User: My target is a YopX protein domain-containing protein from Bacteroidales, possibly just one domain of it: MANPQEASVKDFDLKKEICFDSIIIKLYDVPTKCKCNRNIVGENEKGELIWQIRDVNPSLDSPFTDIVYVDHEKIIAHNWLGADYYINIRTGIMQIVNRDSRLW

My starting binder is a nanobody: QLQLVESGGGLVQAGGSLRLSCTASGRTGLMGWFRQGPGKEREFVASITFSEDRTYYADSVKGRFTISRDNAKNTLYLQMNSLKSEDTAVYYCAKLPFYVAPSSGSFDYGVDVWGKGTRVTVSS

Predicted starting complex, target first:
């Protein structure tokens, strides 16, 4: 039976859109009463889903709050808890931004 | 080497209309129109995707200008209606590698190639 909390992100308000080539990346604004950490999608120009961001921390309420264009390969996404991820534009695959040059 | 050549500029009275054209020397993807008025910085006017499914307009031209394209002719158009004196500018066609469109705030973009520009003067 489907989980009623898995509503489509497209039911949320669109907050920001990045277009590169034929790919449209959309960030949706997640209401405070909802939990959704998967609020970034990649679509083709016809609106068909290519990828949706992975929920890397399901035990936390950490939706993405911003996306930033970097270059032809990737964007940066910022989540509510202050973490940053590179996201591949074509695949939606995530890589955490490594800031650990300051080791203990 | 992609080249973009604008045409269709000229002198027009306020309230009038003009249609600008931009011919590309090869295939293009995401395209846009920009303008630079006297003493001002170059500003975004409108953009259109290759499939034509998405268009964006600066607030100052929304409802008055229409961007379109004919991909078979490698040609981009800007239909400008209800022209105002503040629309006086050199208009530039451009190829964009990307845009960023927030629900609020500034539309952001990059530009790979600029056209040479066509002058539009709106007299009162």
């Amino acid at each position: 039976m489907a989980n009623p909390q898995e509503a489509s992100v497209k039911d949320f308000d669109l907050k920001k859109e990045i277009c590169f080539d034929s790919i449209i990346i959309k960030l949706y604004d997640v209401p405070t009463k909802c939990k959704c950490n998967r609020n970034i999608v990649g679509e083709n120009e016809k609106g068909e889903l290519i990828w949706q961001i992975r929920d890397v921390n399901p035990s936390l309420d950490s939706p993405f709050t911003d996306i930033v264009y970097v270059d032809h390969e990737k964007i940066i996404a910022h989540n509510w808890l202050g973490a940053d991820y590179y996201i591949n534009i074509r695949t939606g695959i995530m890589q955490i931004v490594n800031r650990d040059s300051r080791l203990w | 080497q992609l080249q973009l050549v604008e045409s269709g500029g000229g002198l027009v009275q306020a309230g009038g209309s003009l249609r600008l054209s931009c011919t590309a020397s090869g295939r293009t993807g995401l395209m846009g129109w920009f303008r630079q008025g006297p003493g001002k910085e170059r500003e975004f006017v409108a953009s259109i995707t290759f499939s034509e499914d998405r268009t964006y307009y600066a607030d100052s031209v929304k409802g008055r200008f229409t961007i379109s394209r004919d991909n078979a002719k490698n040609t981009l158009y800007l239909q400008m209606n209800s022209l105002k004196s503040e629309d006086t500018a050199v208009y530039y066609c451009a190829k964009l590698p990307f845009y960023v469109a927030p629900s609020s705030g500034s539309f952001d973009y990059g530009v790979d190639v600029w056209g040479k520009g066509t002058r539009v003067t709106v007299s009162s």

Where on the target does it sit?

Advisor: It is modelled against the target's strand from Lys15 to Cys19, the loop residues Phe20, Asp21 and Glu45, and nearby Ile24, Lys26 and Tyr69. Binder Tyr99, Ala101 and Ser103, in CDR3, pair with that strand through backbone hydrogen bonds, while the CDR2 region faces target Glu17 and Glu45. Numbering is sequential along each chain and follows no antibody scheme. All structures and outcomes here are computed rather than measured, so real binding may differ.

User: My colleague thinks p.Asp53Ala binds more poorly than the starting baseline. Is that true?

Advisor: No, it is predicted to bind more strongly, and it becomes the baseline. Binder Asp53 only grazes target Glu45 and Lys46, whereas alanine rests against Glu45. Binder Thr49 gains a hydrogen bond to that glutamate, though binder Arg54 loses its packing against target Glu17. Removing a negative charge beside another probably helps.

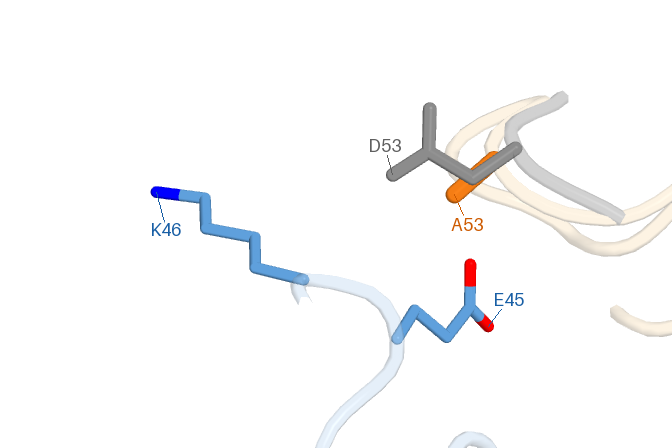
The p.Asp53Ala swap near target Glu45 and Lys46, with the old side chain gray, the new one orange and target residues blue. Throughout, dashed lines are the polar contacts of just the one model drawn; the text counts only contacts that most of the models share.

User: Can p.Phe98Tyr out-bind the baseline?

Advisor: No, it falls short in the prediction, so Phe98 stays. Both rings lie against target Phe20 and Tyr69, and the contacts don't explain why the added hydroxyl costs anything here.

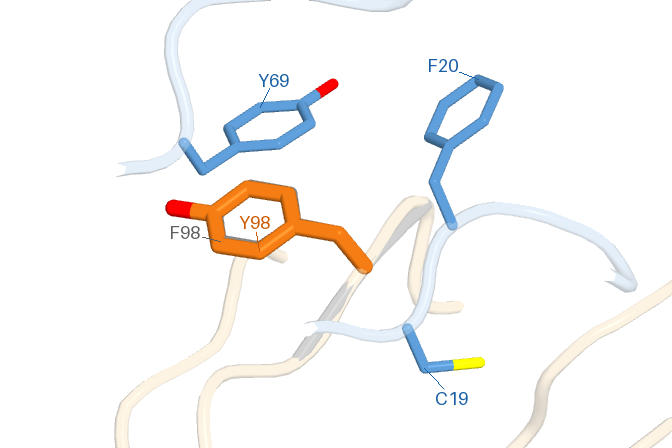
The p.Phe98Tyr swap with target Cys19, Phe20 and Tyr69.

User: I'm deciding whether to order p.Arg54Ile. Does it bind better or worse than the baseline?

Advisor: Better; predicted binding improves, and the swap is carried forward. Binder Arg54 forms a salt bridge with target Glu17 and touches Ile24, but sits near the target's positive Lys26. Isoleucine nestles against target Ile24 and Glu45 without that repulsion. This may offset losing both the salt bridge and a hydrogen bond from binder Ser103 to the backbone of target Lys15.

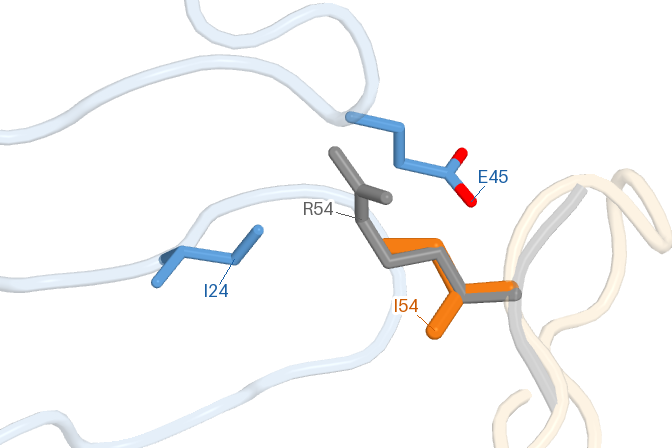
The p.Arg54Ile swap by target Ile24 and Glu45, with the old binder laid onto the new pose.

User: Suppose someone swaps in p.Tyr99Leu. Is that an upgrade?

Advisor: No, it is a large predicted downgrade, and the baseline stands. Binder Tyr99 lies against target Cys19 and pairs with its backbone. The leucine variant has no reliable placement on the target, so there are no new contacts to explain the drop.

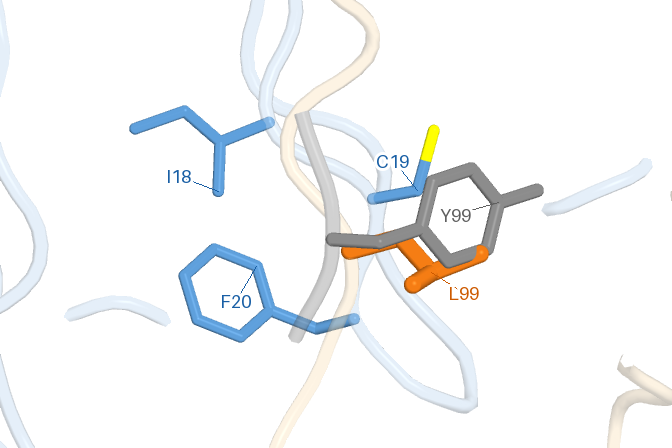
The p.Tyr99Leu variant laid onto the earlier pose, near target Ile18, Cys19 and Phe20.

User: My colleague expects p.Phe50Leu + p.Val100Ile to bind more poorly than the baseline. Do you agree?

Advisor: Yes, predicted binding is far weaker, so neither swap is kept. In the baseline, the backbone of binder Phe50 hydrogen-bonds to target Asp21, and binder Val100 leans on target Lys16. Both swaps preserve hydrophobicity while altering shape, yet the variant's pose is uncertain. Neither can be blamed alone.

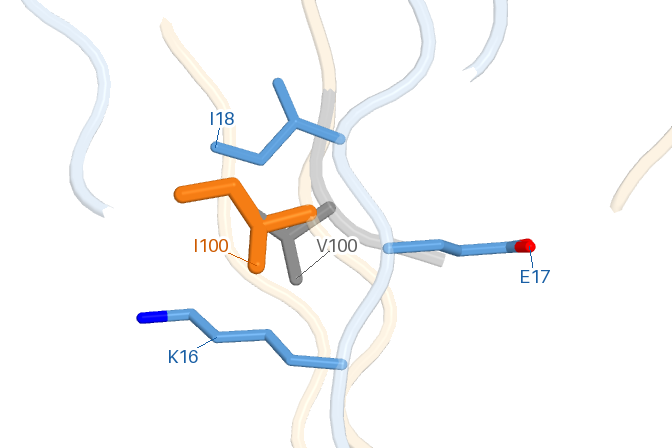
The p.Val100Ile swap with target Lys16, Glu17 and Ile18.

User: Can p.Phe98Leu bind more tightly than the baseline?

Advisor: No, it is predicted to fall far short and is dropped. Binder Phe98 spans target Ile18, Phe20 and Tyr69, while leucine yields no trustworthy pose. This patch seems to need a broad, flat ring as well as hydrophobicity.

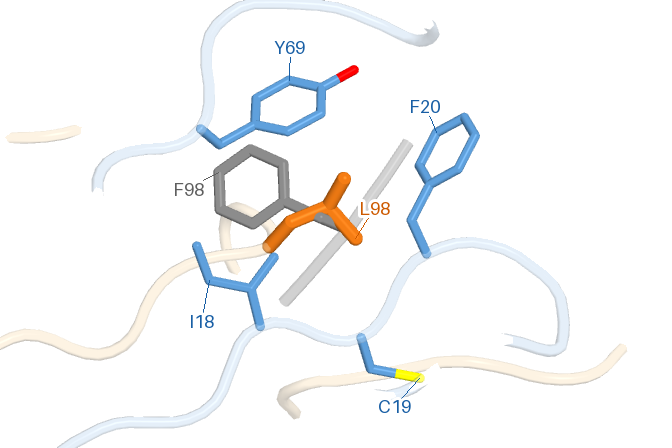
The p.Phe98Leu swap among target Ile18, Cys19, Phe20 and Tyr69.

User: If I order p.Ile54Arg + p.Pro102Thr, should I expect better or worse binding?

Advisor: Better; computed binding improves, making this the baseline. Binder Arg54 regains its salt bridge to target Glu17, along with its proximity to Lys26. Binder Thr102 touches target Lys16, where proline makes no lasting contact. Hydrogen bonds also form from binder Ser103 to the backbone of target Lys15, and from the backbone of binder Phe50 to target Glu45.

With arginine restored, this variant differs from the lower-ranked p.Asp53Ala baseline only at position 102, which points to threonine as helpful. Replacing the rigid proline may let the loop follow the target strand more closely.

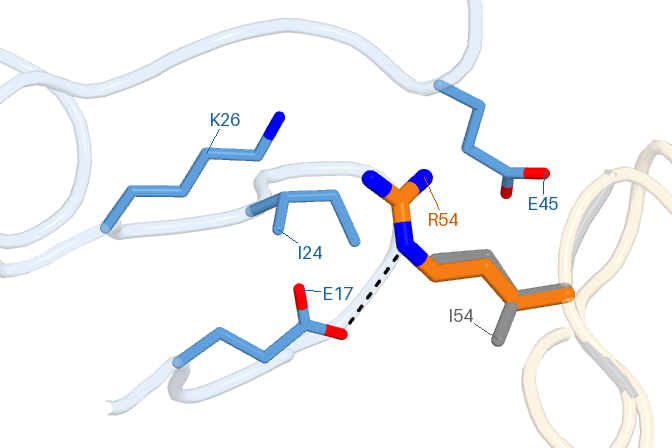
The p.Ile54Arg swap by target Glu17, Ile24, Lys26 and Glu45, with the old binder laid onto the new pose.

User: Would swapping in p.Phe98Val be an upgrade?

Advisor: No, it is a steep downgrade in the prediction, so Phe98 remains. Both side chains touch target Tyr69, leaving the loss unexplained by contacts alone. A small, branched valine plausibly covers much less of that aromatic surface.

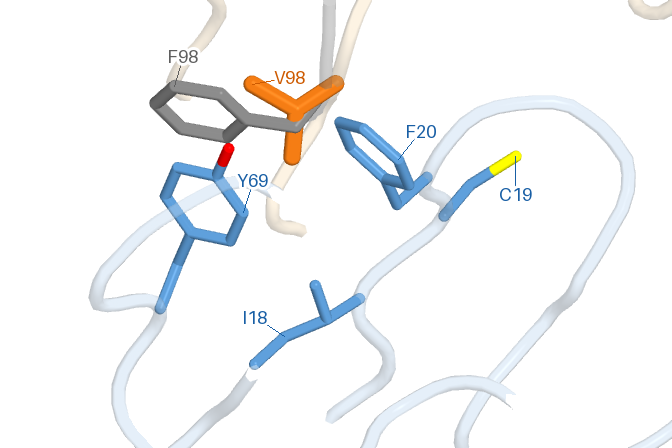
The p.Phe98Val swap with target Ile18, Cys19, Phe20 and Tyr69.

User: Is p.Ser51Thr + p.Glu52Leu a poorer binder than the baseline, as my colleague thinks?

Advisor: Yes, it is modelled as far poorer and is set aside. Binder Thr51 keeps serine's packing and hydrogen bonds with target Glu45. Binder Glu52 only brushes that residue, and Leu52 has no consistent partner. These small differences neither explain the drop nor show which swap causes it.

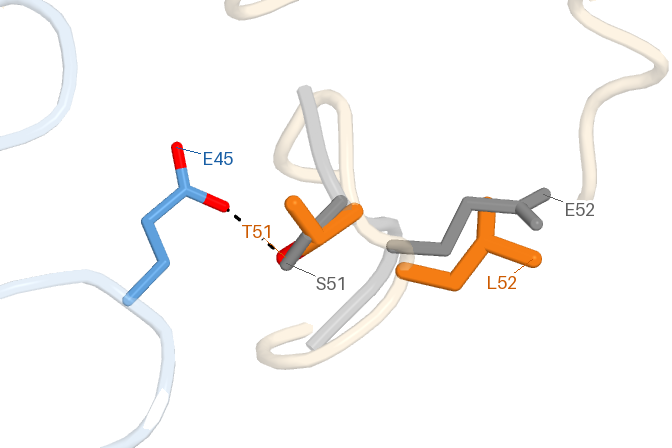
The p.Ser51Thr + p.Glu52Leu swaps beside target Glu45.

User: Can p.Phe98Tyr + p.Val100Gly out-bind the baseline?

Advisor: No, it is expected to fall well short, and the baseline holds. Binder Phe98 meets target Tyr69, and binder Val100 covers target Lys16 and Ile18, but the variant cannot be placed with confidence. Glycine removes a packing side chain and loosens the backbone, which may contribute, though its effect isn't isolated.

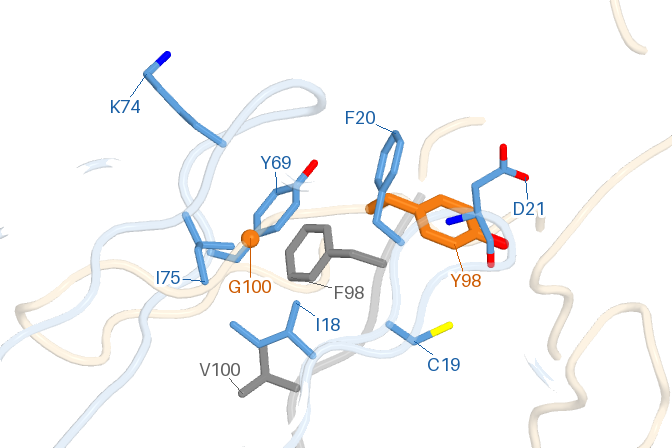
The p.Phe98Tyr + p.Val100Gly variant laid onto the earlier pose, near target Ile18, Phe20 and Tyr69.

User: I'm considering ordering p.Tyr99Leu on the current baseline. Better or worse?

Advisor: Better; predicted binding improves, and this becomes the baseline. Binder Leu99 keeps the backbone pairing with target Cys19, but gives up tyrosine's hydrogen bond to Glu17 and its packing against both. Binder Leu30 now meets target Cys19 and Asp21, and binder Thr49 also reaches Asp21. The backbones of binder Phe50 and Ser51 lose their bonds to target Glu45.

The same swap fares badly alongside binder Ile54 and Pro102. Perhaps Arg54, Thr102 or both steady the interface enough for it to resettle around a smaller side chain.

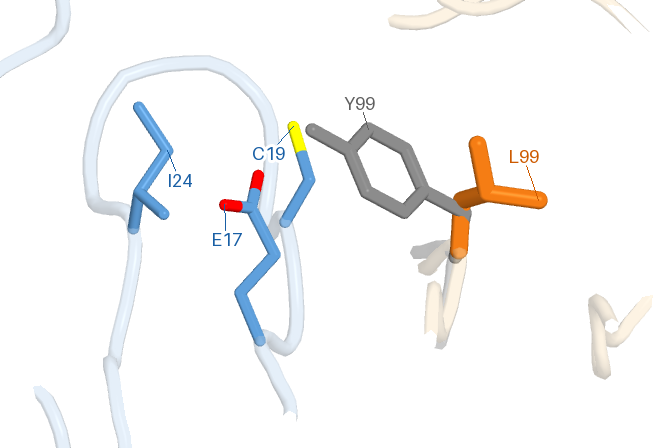
The p.Tyr99Leu swap with target Glu17, Cys19 and Ile24.

User: Suppose someone introduces p.Phe50Gly + p.Phe98Tyr. Is that an upgrade?

Advisor: No, the prediction is more of a wash, so the baseline stays. Binder Gly50 retains the backbone bond to target Asp21, and the backbone of binder Leu30 gains one there. Binder Tyr98 covers target Ile18, Phe20 and Tyr69 as phenylalanine does, so tyrosine appears tolerable in this setting.

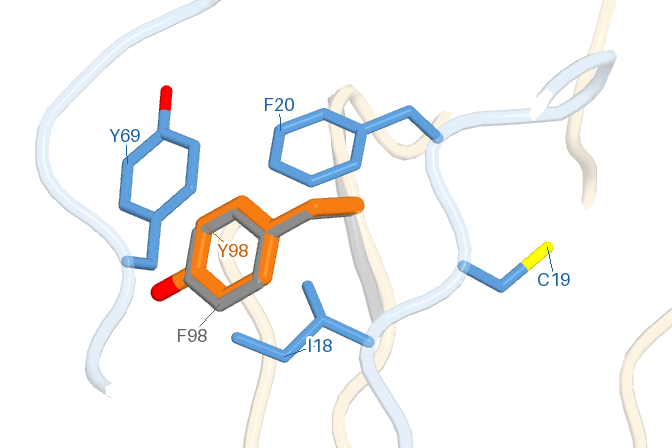
The p.Phe98Tyr swap among target Ile18, Cys19, Phe20 and Tyr69.

User: My colleague suspects that p.Thr49Lys + p.Val100Glu weakens binding. What is your opinion?

Advisor: The prediction agrees, by a wide margin, and both swaps are discarded. Binder Thr49 touches target Asp21 and hydrogen-bonds to Glu45, while binder Val100 rests on target Lys16 and Ile18. The new charges look complementary, yet no dependable pose emerges. Lysine may be too long, or glutamate too polar for target Ile18.

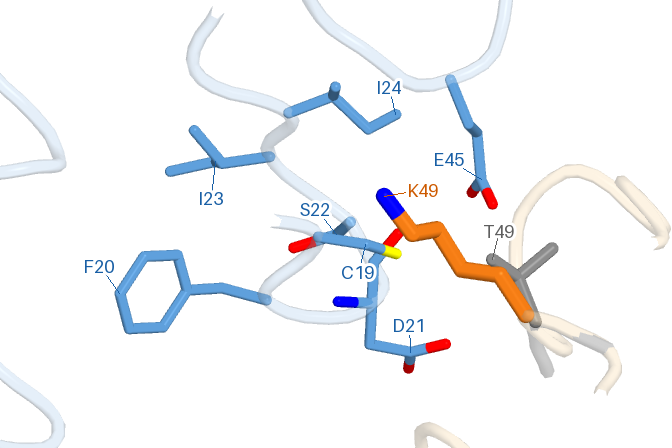
The p.Thr49Lys swap laid onto the earlier pose, near target Asp21, Ile24 and Glu45.

User: Can p.Phe50Gly alone out-bind the baseline?

Advisor: No, it ties in the prediction, and Phe50 is retained. The hydrogen bond to target Asp21 uses the binder's backbone, so glycine supplies it too, and binder Leu30 again adds its own. The ring at position 50 looks dispensable. This tie also suggests that Tyr98 is roughly neutral when paired with Gly50.

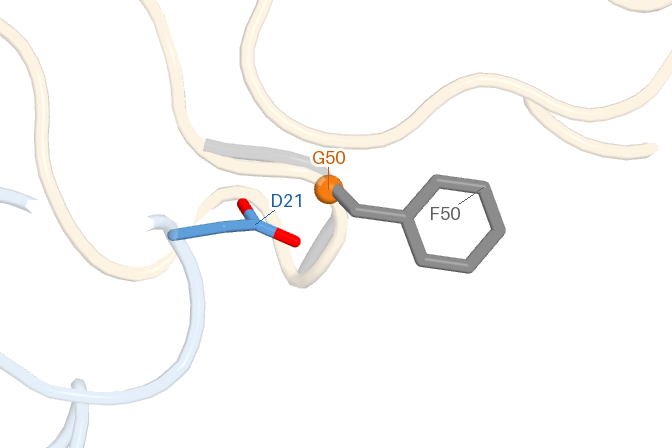
The p.Phe50Gly swap beside target Asp21.

User: Before I order p.Phe98Ser + p.Ala101Gly, does it bind better or worse than the baseline?

Advisor: Worse; expected binding drops sharply, so neither swap is adopted. The baseline sets binder Phe98 against target Ile18, Phe20 and Tyr69, and pairs binder Ala101 with the backbone of target Glu17. The variant finds no convincing pose. Losing the ring is a likely cause, though glycine's flexibility could also matter.

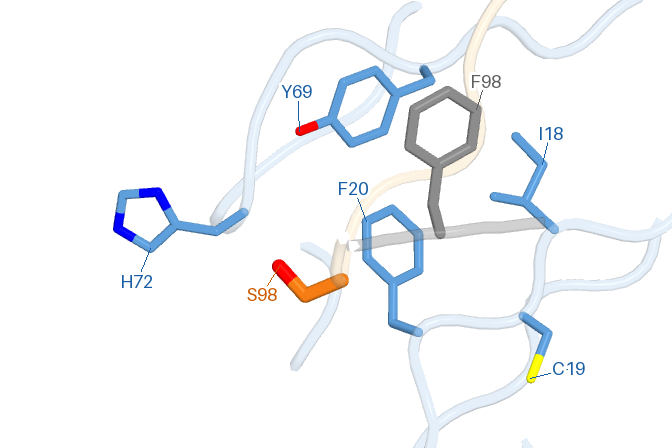
The p.Phe98Ser swap laid onto the earlier pose, near target Ile18, Phe20 and Tyr69.

User: Say someone swaps in p.Phe98Asn. Would that be an upgrade?

Advisor: No, it is a major predicted downgrade, and Phe98 stays. With asparagine, the binder's placement is unresolved. A small polar amide presumably cannot replace a ring against the target's largely nonpolar Ile18, Phe20 and Tyr69.

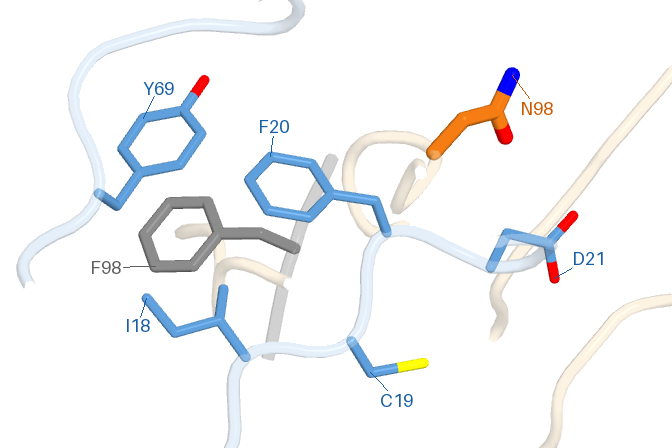
The p.Phe98Asn variant laid onto the earlier pose, by target Ile18, Phe20 and Tyr69.

User: Is it true, as my colleague thinks, that p.Ala101Ser binds more poorly than the baseline?

Advisor: No, predicted binding is comparable, and the baseline is unchanged. Either residue pairs with target Glu17 backbone to backbone, which probably makes the extra hydroxyl unimportant.

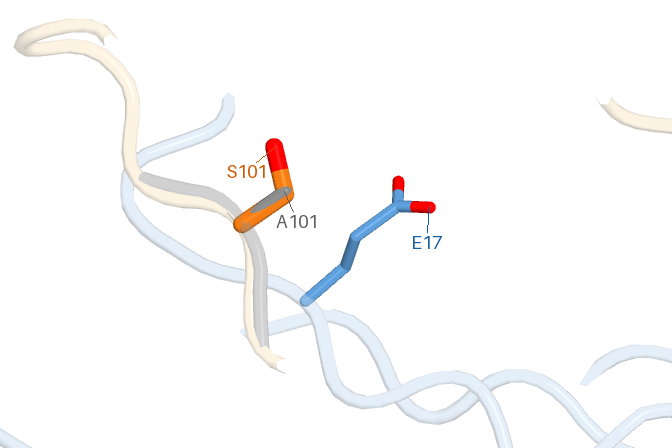
The p.Ala101Ser swap beside target Glu17.

User: Which design ranks highest overall?

Advisor: The one carrying p.Asp53Ala + p.Tyr99Leu + p.Pro102Thr. Its predicted binding is far better than the starting design's, and its interface is modelled with confidence.

Its sequence is: QLQLVESGGGLVQAGGSLRLSCTASGRTGLMGWFRQGPGKEREFVASITFSEARTYYADSVKGRFTISRDNAKNTLYLQMNSLKSEDTAVYYCAKLPFLVATSSGSFDYGVDVWGKGTRVTVSS

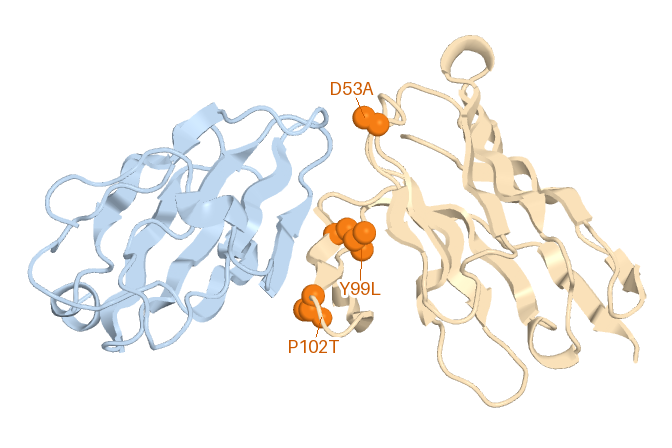
The whole final complex, with the target pale blue, the binder pale orange and side chains that differ from the start as orange spheres.

User: What does this target want from a binder?

Advisor: The predictions favor a loop whose backbone, at binder positions 99, 101 and 103, pairs with target Cys19, Glu17 and Lys15. Alanine or serine suits 101, threonine is preferred to proline at 102, and leucine helps at 99 with Arg54 and Thr102 present. Binder Val100 covers target Lys16 and Ile18, and every variant replacing it fares badly, though each carries another swap.

Binder position 98 calls for an aromatic ring against target Ile18, Phe20 and Tyr69, most dependably phenylalanine. Around target Glu45, the favored design uses small, uncharged residues, namely binder Thr49, Ser51 and Ala53. Binder Arg54 and Tyr56 engage target Glu17, though isoleucine also serves at 54 in one setting. Binder Leu30 and the backbone at position 50 hold target Asp21.

The predictions argue against aspartate at 53, against nonaromatic residues at 98, and against assuming that a swap behaves the same once its neighbors change.